# Side-chain swaps in a minibinder against a Bacillus DinB family protein

The starting design is a 70-residue minibinder that rests two helices and their connecting loop against a DinB family protein from Bacillus.

Target sequence: MKDRKELLAAQFAACTNVPNWFVPLEQAVKGLNAEQAAWNDVPGANSIWSIVYHLTFWNERYLVRFNGNTPTDQVENNDVTFDVSNVDITEENWNTAVNRLMSSLLDWQDAILQADDAKLDSPVIDGEKGEWWDTIANIAIHTSYHIGQIVDIRKRQGSWNQQ

Starting binder: SPVDLSPEEAKAVIRLARRVSRALRTVAAITQDPETRRALRSLADRISNATYEVAKTGEGMEELLRLIFP

This is the structural model for those sequences.
Amino acid sequence: MKDRKELLAAQFAACTNVPNWFVPLEQAVKGLNAEQAAWNDVPGANSIWSIVYHLTFWNERYLVRFNGNTPTDQVENNDVTFDVSNVDITEENWNTAVNRLMSSLLDWQDAILQADDAKLDSPVIDGEKGEWWDTIANIAIHTSYHIGQIVDIRKRQGSWNQQ
Amino acid sequence: SPVDLSPEEAKAVIRLARRVSRALRTVAAITQDPETRRALRSLADRISNATYEVAKTGEGMEELLRLIFP
């Protein structure tokens, strides 16, 4: 019987840098420059950069909680997690954003593999039904959902097909 | 004289740098002072970028060591 943490870590690896049924994040962003990352198809649409920021925000926030800490910043609503309007569009800032997201996914894999069954069965919020094993699976699904959007945006802007 | 590390020592430094960077981001996440939070995140970003450069190119180990062993 395969271990739950090995299954969950493999899902994160598929999102990060191990090709499987879909291209991982590393391949999805490969070759993008900062202007391509900041590109908006229409007013109000998300850019690739805003999606990367959003993924980083939630992946890191839940990783802080998984490691036993409580983030002190407040989240007014989900829309603000896409807001990159105050970030200068530079190659350095884009590379930093990608490296930060990749780091969060690699650190999630390490955290999952170090967890025991008691941790995976523990509630995300004390006294509520949601348990970590299920929440971790949803973080992987959420990441893969947004990788699909990144690839679609690249197809629309003409920057996809990095073979 | 330049630092001369074995491949295994270089991998250990990369692993340590990732742990230091994650620890800094965790402290930033639980810090209320915005200026301190930004400074911690900035340092974590510099370490992560230097780590990626070493892992990708094999270059920049001296800078990475300065960041994690000041």

All structures and binding effects here are computed, and only experiments could confirm them.

On the binder's first helix, R18 and R22 form salt bridges with an acidic patch made of the target's E60, D107 and D110. The end of that helix and the following loop meet the target around T72. On the second helix, D45, N49 and Y52 lie along the target's T96 and N99.

Each round makes one or more swaps in the parent sequence, the best binder so far.

## Round 1: I30T

The binder's I30, at the end of the first helix, leans on the target's N69. What happens with a smaller, polar threonine?

The variant comes out level in the prediction, and the parent sequence stays. T30 only grazes the target's V64, N69, T70 and T72, which suggests that isoleucine's packing contributes little.

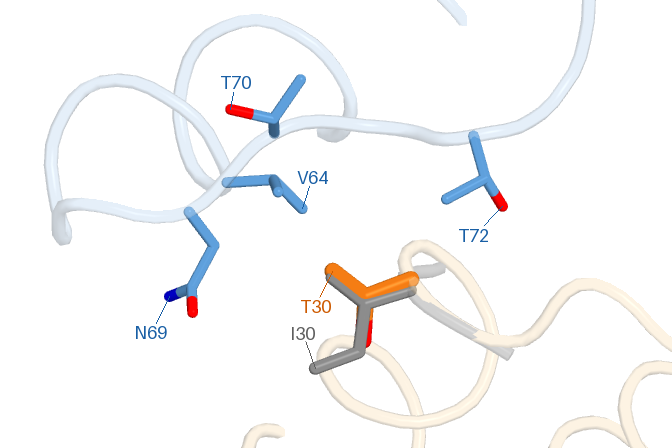
I30T near the target's V64, N69, T70 and T72, with the old side chain gray, the new one orange and target residues blue. Dashes in these pictures mark polar contacts in a single prediction; some don't hold up in repeat predictions, and the text doesn't count them.

## Round 2: S48I

On the binder's second helix, S48 has no lasting contact with the target. Does isoleucine make a difference?

The prediction is about even, so the swap is not kept. I48 settles against the target's N99 and S103, and the binder's R22 and R25 gain contacts with the target's E60. The binder's T31 loses its backbone hydrogen bond to the target's T72, which may offset these gains.

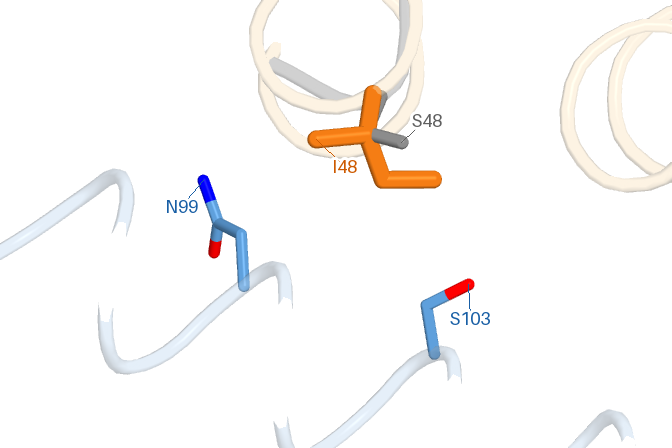
S48I beside the target's N99 and S103.

## Round 3: A29R/I30S

The binder's A29 touches the target's V64 and hydrogen bonds through its backbone to T72, while I30 meets the target's N69. How do arginine and serine fare here?

They come out far behind in the prediction and are dropped. The binder can no longer be placed reliably on the target. A long, charged arginine may disturb the close approach of the backbones, but the effects of the swaps cannot be separated.

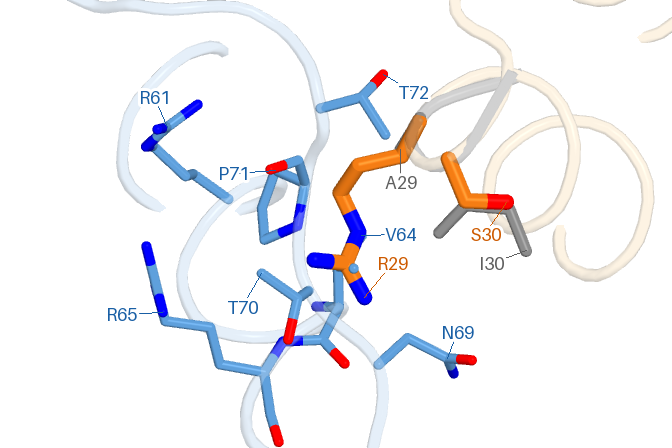
A29R/I30S laid onto the earlier pose, with the target's V64, N69 and T72 among the residues drawn.

## Round 4: R25Y/R37H

R25, on the binder's first helix, lies against the target's R100 despite their shared positive charge, and R37, on the second, hydrogen bonds to the target's T72. What follows from replacing both with aromatic residues?

This pair falls far behind the parent sequence in the prediction, with no dependable binding arrangement. Rigid rings may be unable to match arginine's flexible reach, though either swap could be responsible.

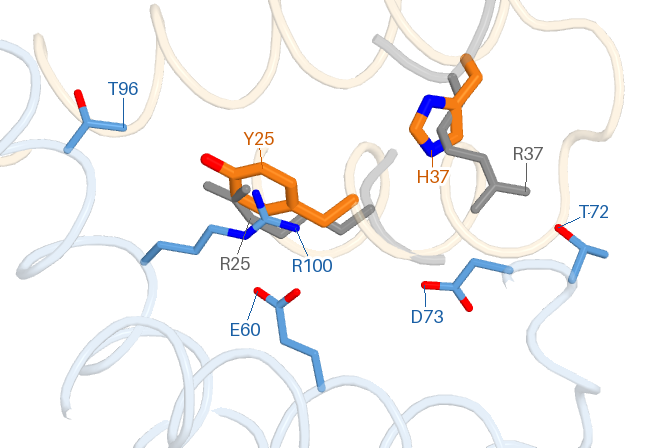
R25Y/R37H with the target's E60, T72, D73, T96 and R100.

## Round 5: N49A

The binder's N49, on the second helix, rests on the target's T96 and hydrogen bonds to both T96 and N99. What does trimming it to alanine do?

In the prediction it comes out far behind, so asparagine stays. A49 merely brushes those residues, and a new salt bridge from the binder's R41 to the target's D73 does not compensate. The likely cause is that a methyl group cannot supply the amide's hydrogen bonds.

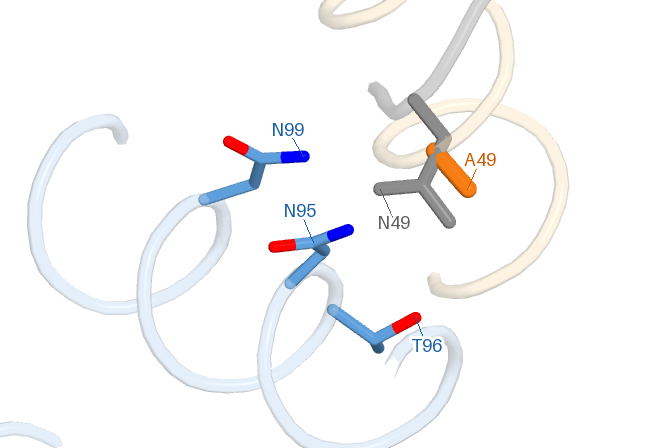
N49A facing the target's N95, T96 and N99.

## Round 6: R18F/R22N

The binder's R18 pairs with the target's D107 and D110, while R22 pairs with the target's E60 and D107 and lies against L63. How do neutral replacements compare?

The prediction puts them far behind, and they are discarded. No trustworthy placement emerges. Removing both positive charges plausibly leaves the acidic patch without a partner, but this round cannot say which arginine matters more.

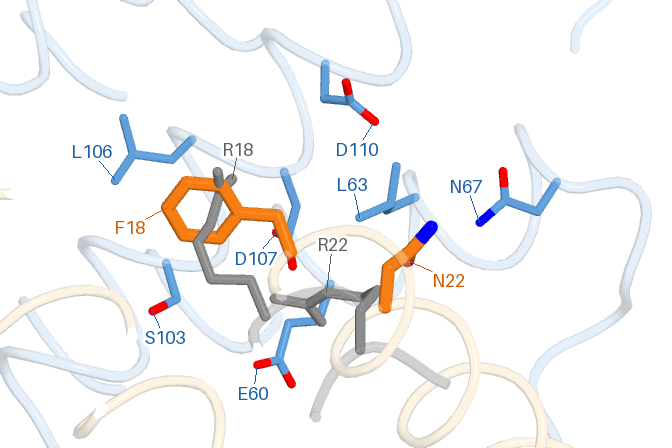
R18F/R22N near target residues including E60, L63, D107 and D110.

## Round 7: R41N

On the binder's second helix, R41 sits near the target's R100, another positive residue. What is the effect of asparagine?

It comes out ahead in the prediction, and R41N joins the parent sequence. N41 hydrogen bonds to the target's R100. The gain probably comes from exchanging a repelling charge for a neutral amide, whose oxygen can accept a hydrogen bond from arginine.

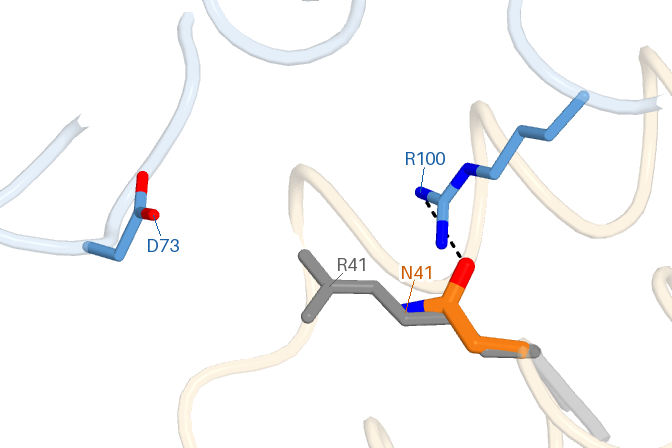
R41N beside the target's D73 and R100.

## Round 8: I30V

The binder's I30 still rests against the target's N69. Does valine, one carbon smaller, change anything?

The two designs are roughly tied in the prediction, and isoleucine remains. V30 makes only glancing contact with the target's N69, T70 and T72. As with threonine, a little less bulk seems to cost nothing here.

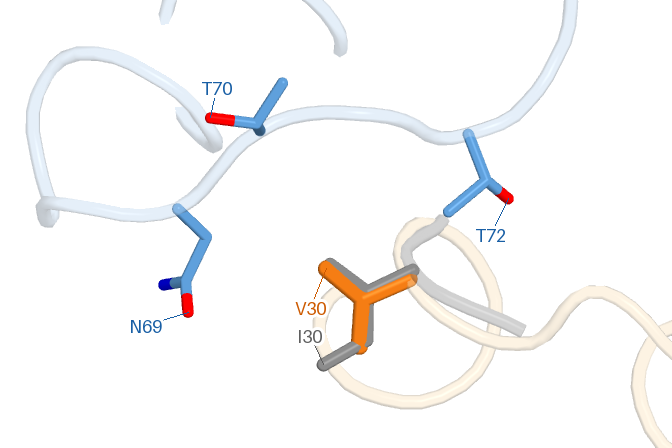
I30V with the target's N69, T70 and T72.

## Round 9: R25K

The binder's R25 lies along the target's R100. What happens if lysine supplies the positive charge instead?

Lysine comes out far behind in the prediction and is not kept. K25 still lies against that arginine and even adds a salt bridge to the target's E60, so the contacts do not explain the loss. One possibility is that arginine's flat guanidinium group stacks on its counterpart in a way lysine cannot.

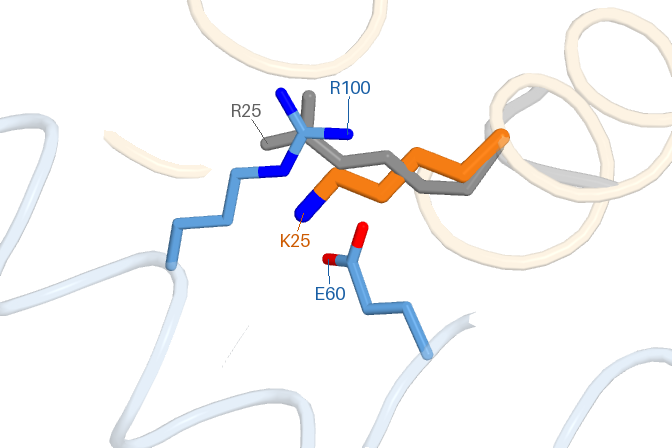
R25K with the target's E60 and R100.

## Round 10: Q32P/N41H

Q32, in the binder's loop, touches the target's T72, and N41 hydrogen bonds to the target's R100. Where do proline and histidine leave the design?

It finishes level in the prediction, leaving the parent sequence unchanged. P32 hardly reaches the target's T72, while H41 keeps the hydrogen bond and also presses against the target's R100. The binder's R25 gains a salt bridge to the target's E60. Position 41 appears to accept more than one kind of hydrogen-bonding side chain.

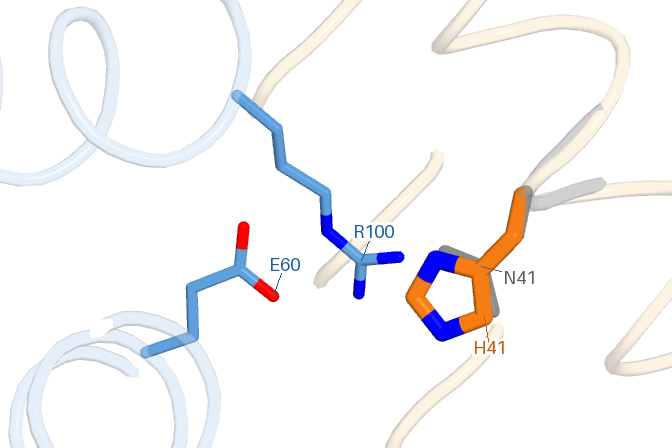
N41H near the target's E60 and R100.

## Round 11: R18K/N49S

The binder's R18 touches the target's L106 and pairs with D107 and D110, while N49 hydrogen bonds to the target's T96 and N99. How do shorter residues of similar character perform?

Together they come out behind in the prediction, and neither is carried forward. K18 holds no consistent contact, and S49 just skims the target's T96. Lost hydrogen bonds at position 49 would fit the alanine result, although both swaps remove contacts.

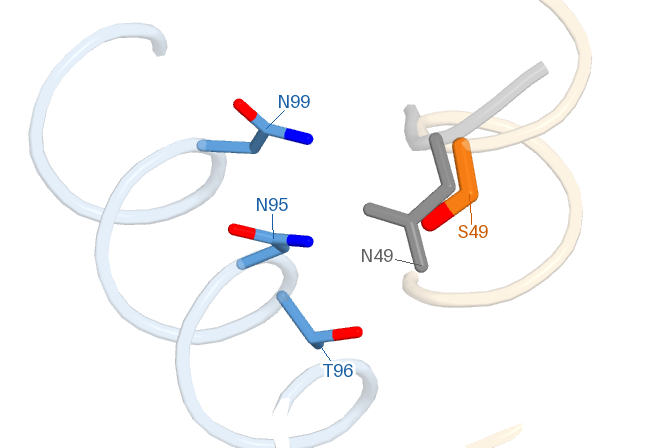
N49S beside the target's N95, T96 and N99.

## Round 12: N49Q

The amide of the binder's N49 links to the target's T96 and N99. What if glutamine carries that amide one carbon farther out?

The variant lands behind the parent sequence in the prediction. Q49 still hydrogen bonds to the target's T96, but loses the packing there and the bond to N99. The site seems to select for length as well as chemistry.

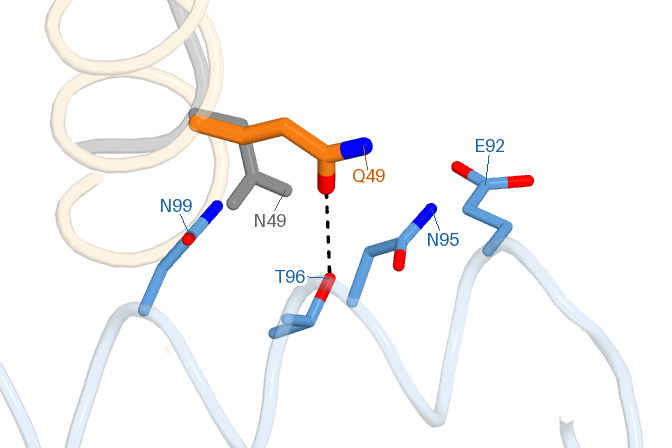
N49Q with the target's E92, N95, T96 and N99.

## Round 13: S21A/S48I

S21, on the binder's first helix, makes no regular target contact, and S48 now lightly brushes the target's N99 and S103. What comes of making both nonpolar?

The pair comes out ahead in the prediction, and both swaps enter the parent sequence. I48 fits against the target's N99 and S103, A21 stays out of contact, and the binder's R25 gains a salt bridge to the target's E60.

Isoleucine may fill a gap while alanine steadies its helix. However, S48I alone was level before R41N arrived, and S21A has no separate test, so neither earns the credit by itself.

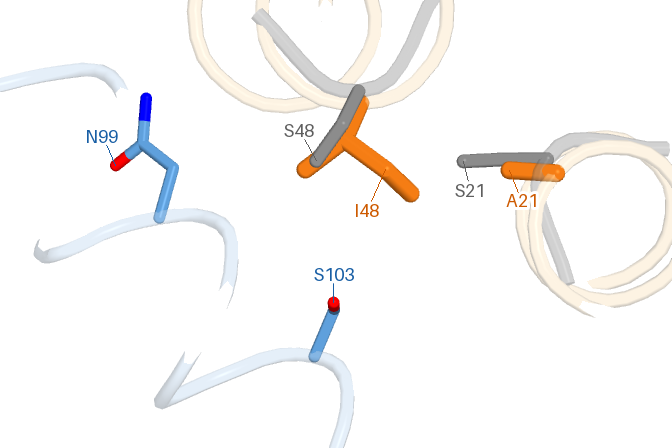
S21A/S48I with the target's N99 and S103.

## Round 14: I30Y

In the new parent sequence, I30 only skirts the target's N69, T70 and T72. How does a large tyrosine compare?

It trails in the prediction and is set aside. Y30 lies against the target's N69 and hydrogen bonds to it, but the binder's T26 loses its own contact with that residue. Since threonine and valine were tolerated, the ring may crowd this corner.

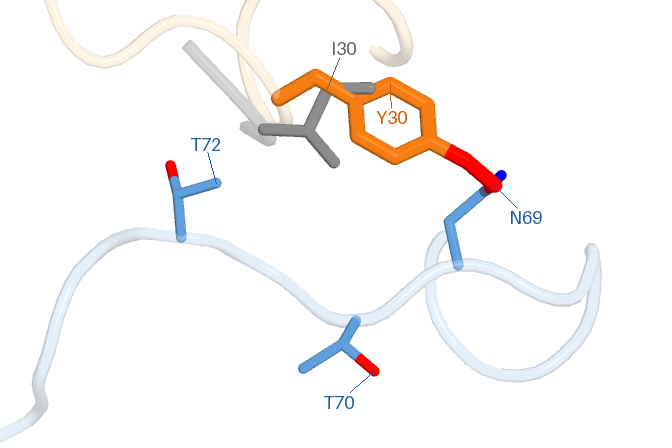
I30Y next to the target's N69, T70 and T72.

## Round 15: A29L

The binder's A29 meets the target's V64 and bonds through its backbone to T72. What does the extra bulk of leucine do?

The predicted result is a draw, so alanine stays. L29 preserves the backbone bonding and spreads across the target's E60, R61 and V64, and the binder's T26 also reaches V64. The contacts do not reveal why this added packing brings no benefit.

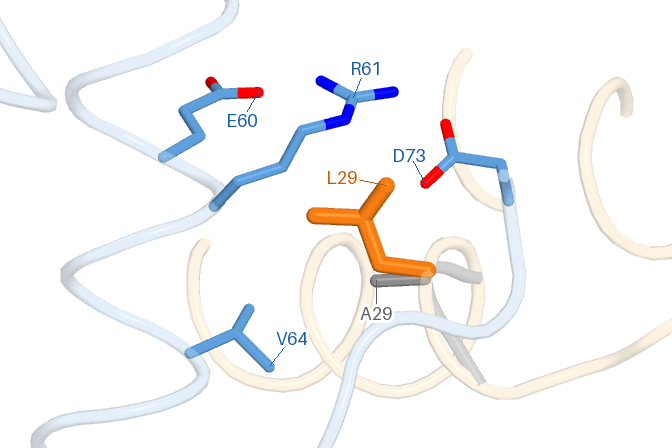
A29L among the target's E60, R61, V64 and D73.

## Round 16: D45K/I48L

On the binder's second helix, D45 rests on the target's T96, and I48 on the target's N99 and S103. What happens when one reverses charge and the other changes its branching?

The variant comes out far behind in the prediction and is dropped. Its position on the target is uncertain. Lysine may be repelled by the target's nearby R100, or leucine may fit poorly, and this round cannot distinguish the two.

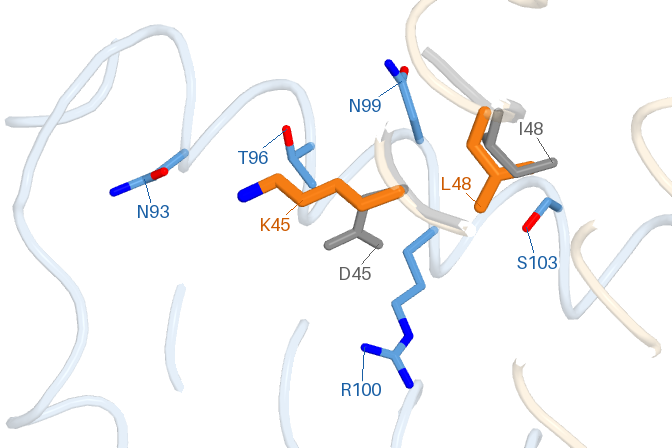
D45K/I48L laid onto the earlier pose, with the target's N93, T96, N99, R100 and S103.

## Round 17: R18N

The binder's R18 lies on the target's L106 and forms salt bridges with D107 and D110. How does a short, neutral asparagine fare?

It comes out about even in the prediction, and the parent sequence stands. N18 keeps no stable contact, and the binder's R22 loses its packing against the target's E60. The salt bridges from position 18 apparently add little, perhaps because water competes for them. This points toward R22N in round 6 and N49S in round 11 as the costlier swaps, though those rounds used other parent sequences and other replacements for R18.

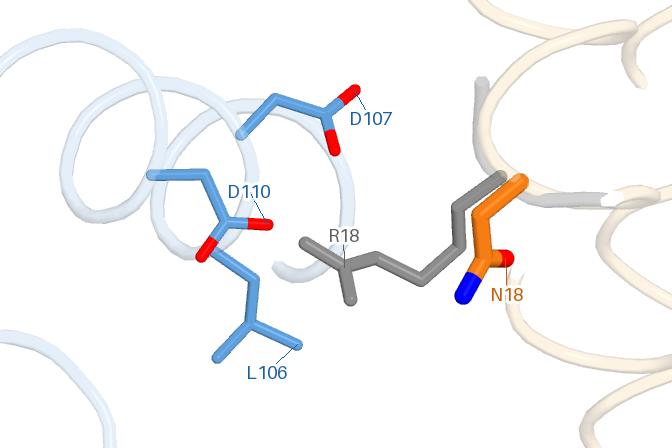
R18N near the target's L106, D107 and D110.

## The final design: S21A/R41N/S48I

The best design is the one from round 13, which comes out far ahead of the start in the prediction and has a confidently modelled interface.

Final binder: SPVDLSPEEAKAVIRLARRVARALRTVAAITQDPETRRALNSLADRIINATYEVAKTGEGMEELLRLIFP

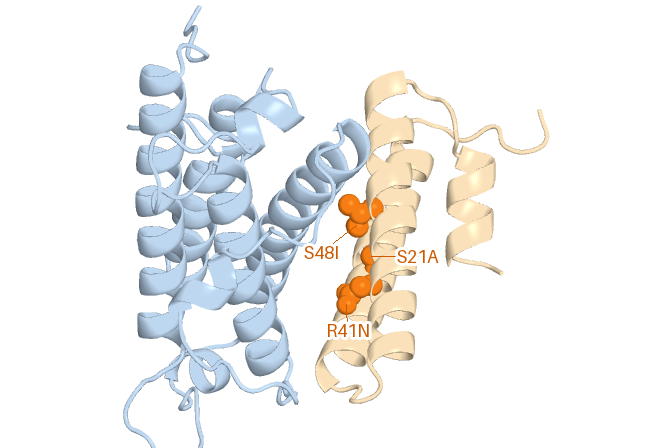
The final complex, with the target pale blue, the binder pale orange and the S21A/R41N/S48I side chains as orange spheres.

## What this target wants from a binder

On the binder's first helix, the predictions favor arginine at 25, against the target's E60 and R100, where even lysine is a poor substitute. Arginine at 22 probably carries the contact with the acidic patch, although it is never changed alone, while R18 can give way to asparagine. Alanine or leucine at 29 preserves backbone bonding to the target's T72, and position 30 accepts isoleucine, valine or threonine.

On the second helix, they favor asparagine at 49, with the reach to hydrogen bond to the target's T96 and N99, and a neutral hydrogen-bond partner at 41, opposite the target's R100. Isoleucine at 48, against the target's N99 and S103, is favored in combination with alanine at 21.

The predictions argue against arginine at 41, tyrosine at 30, and shorter or longer side chains at 49. They also disfavor A29R/I30S, R25Y/R37H, R18F/R22N and D45K/I48L as pairs. Extra contacts alone are a poor guide to predicted binding on this surface, since R25K, I30Y and A29L each add some and none comes out ahead.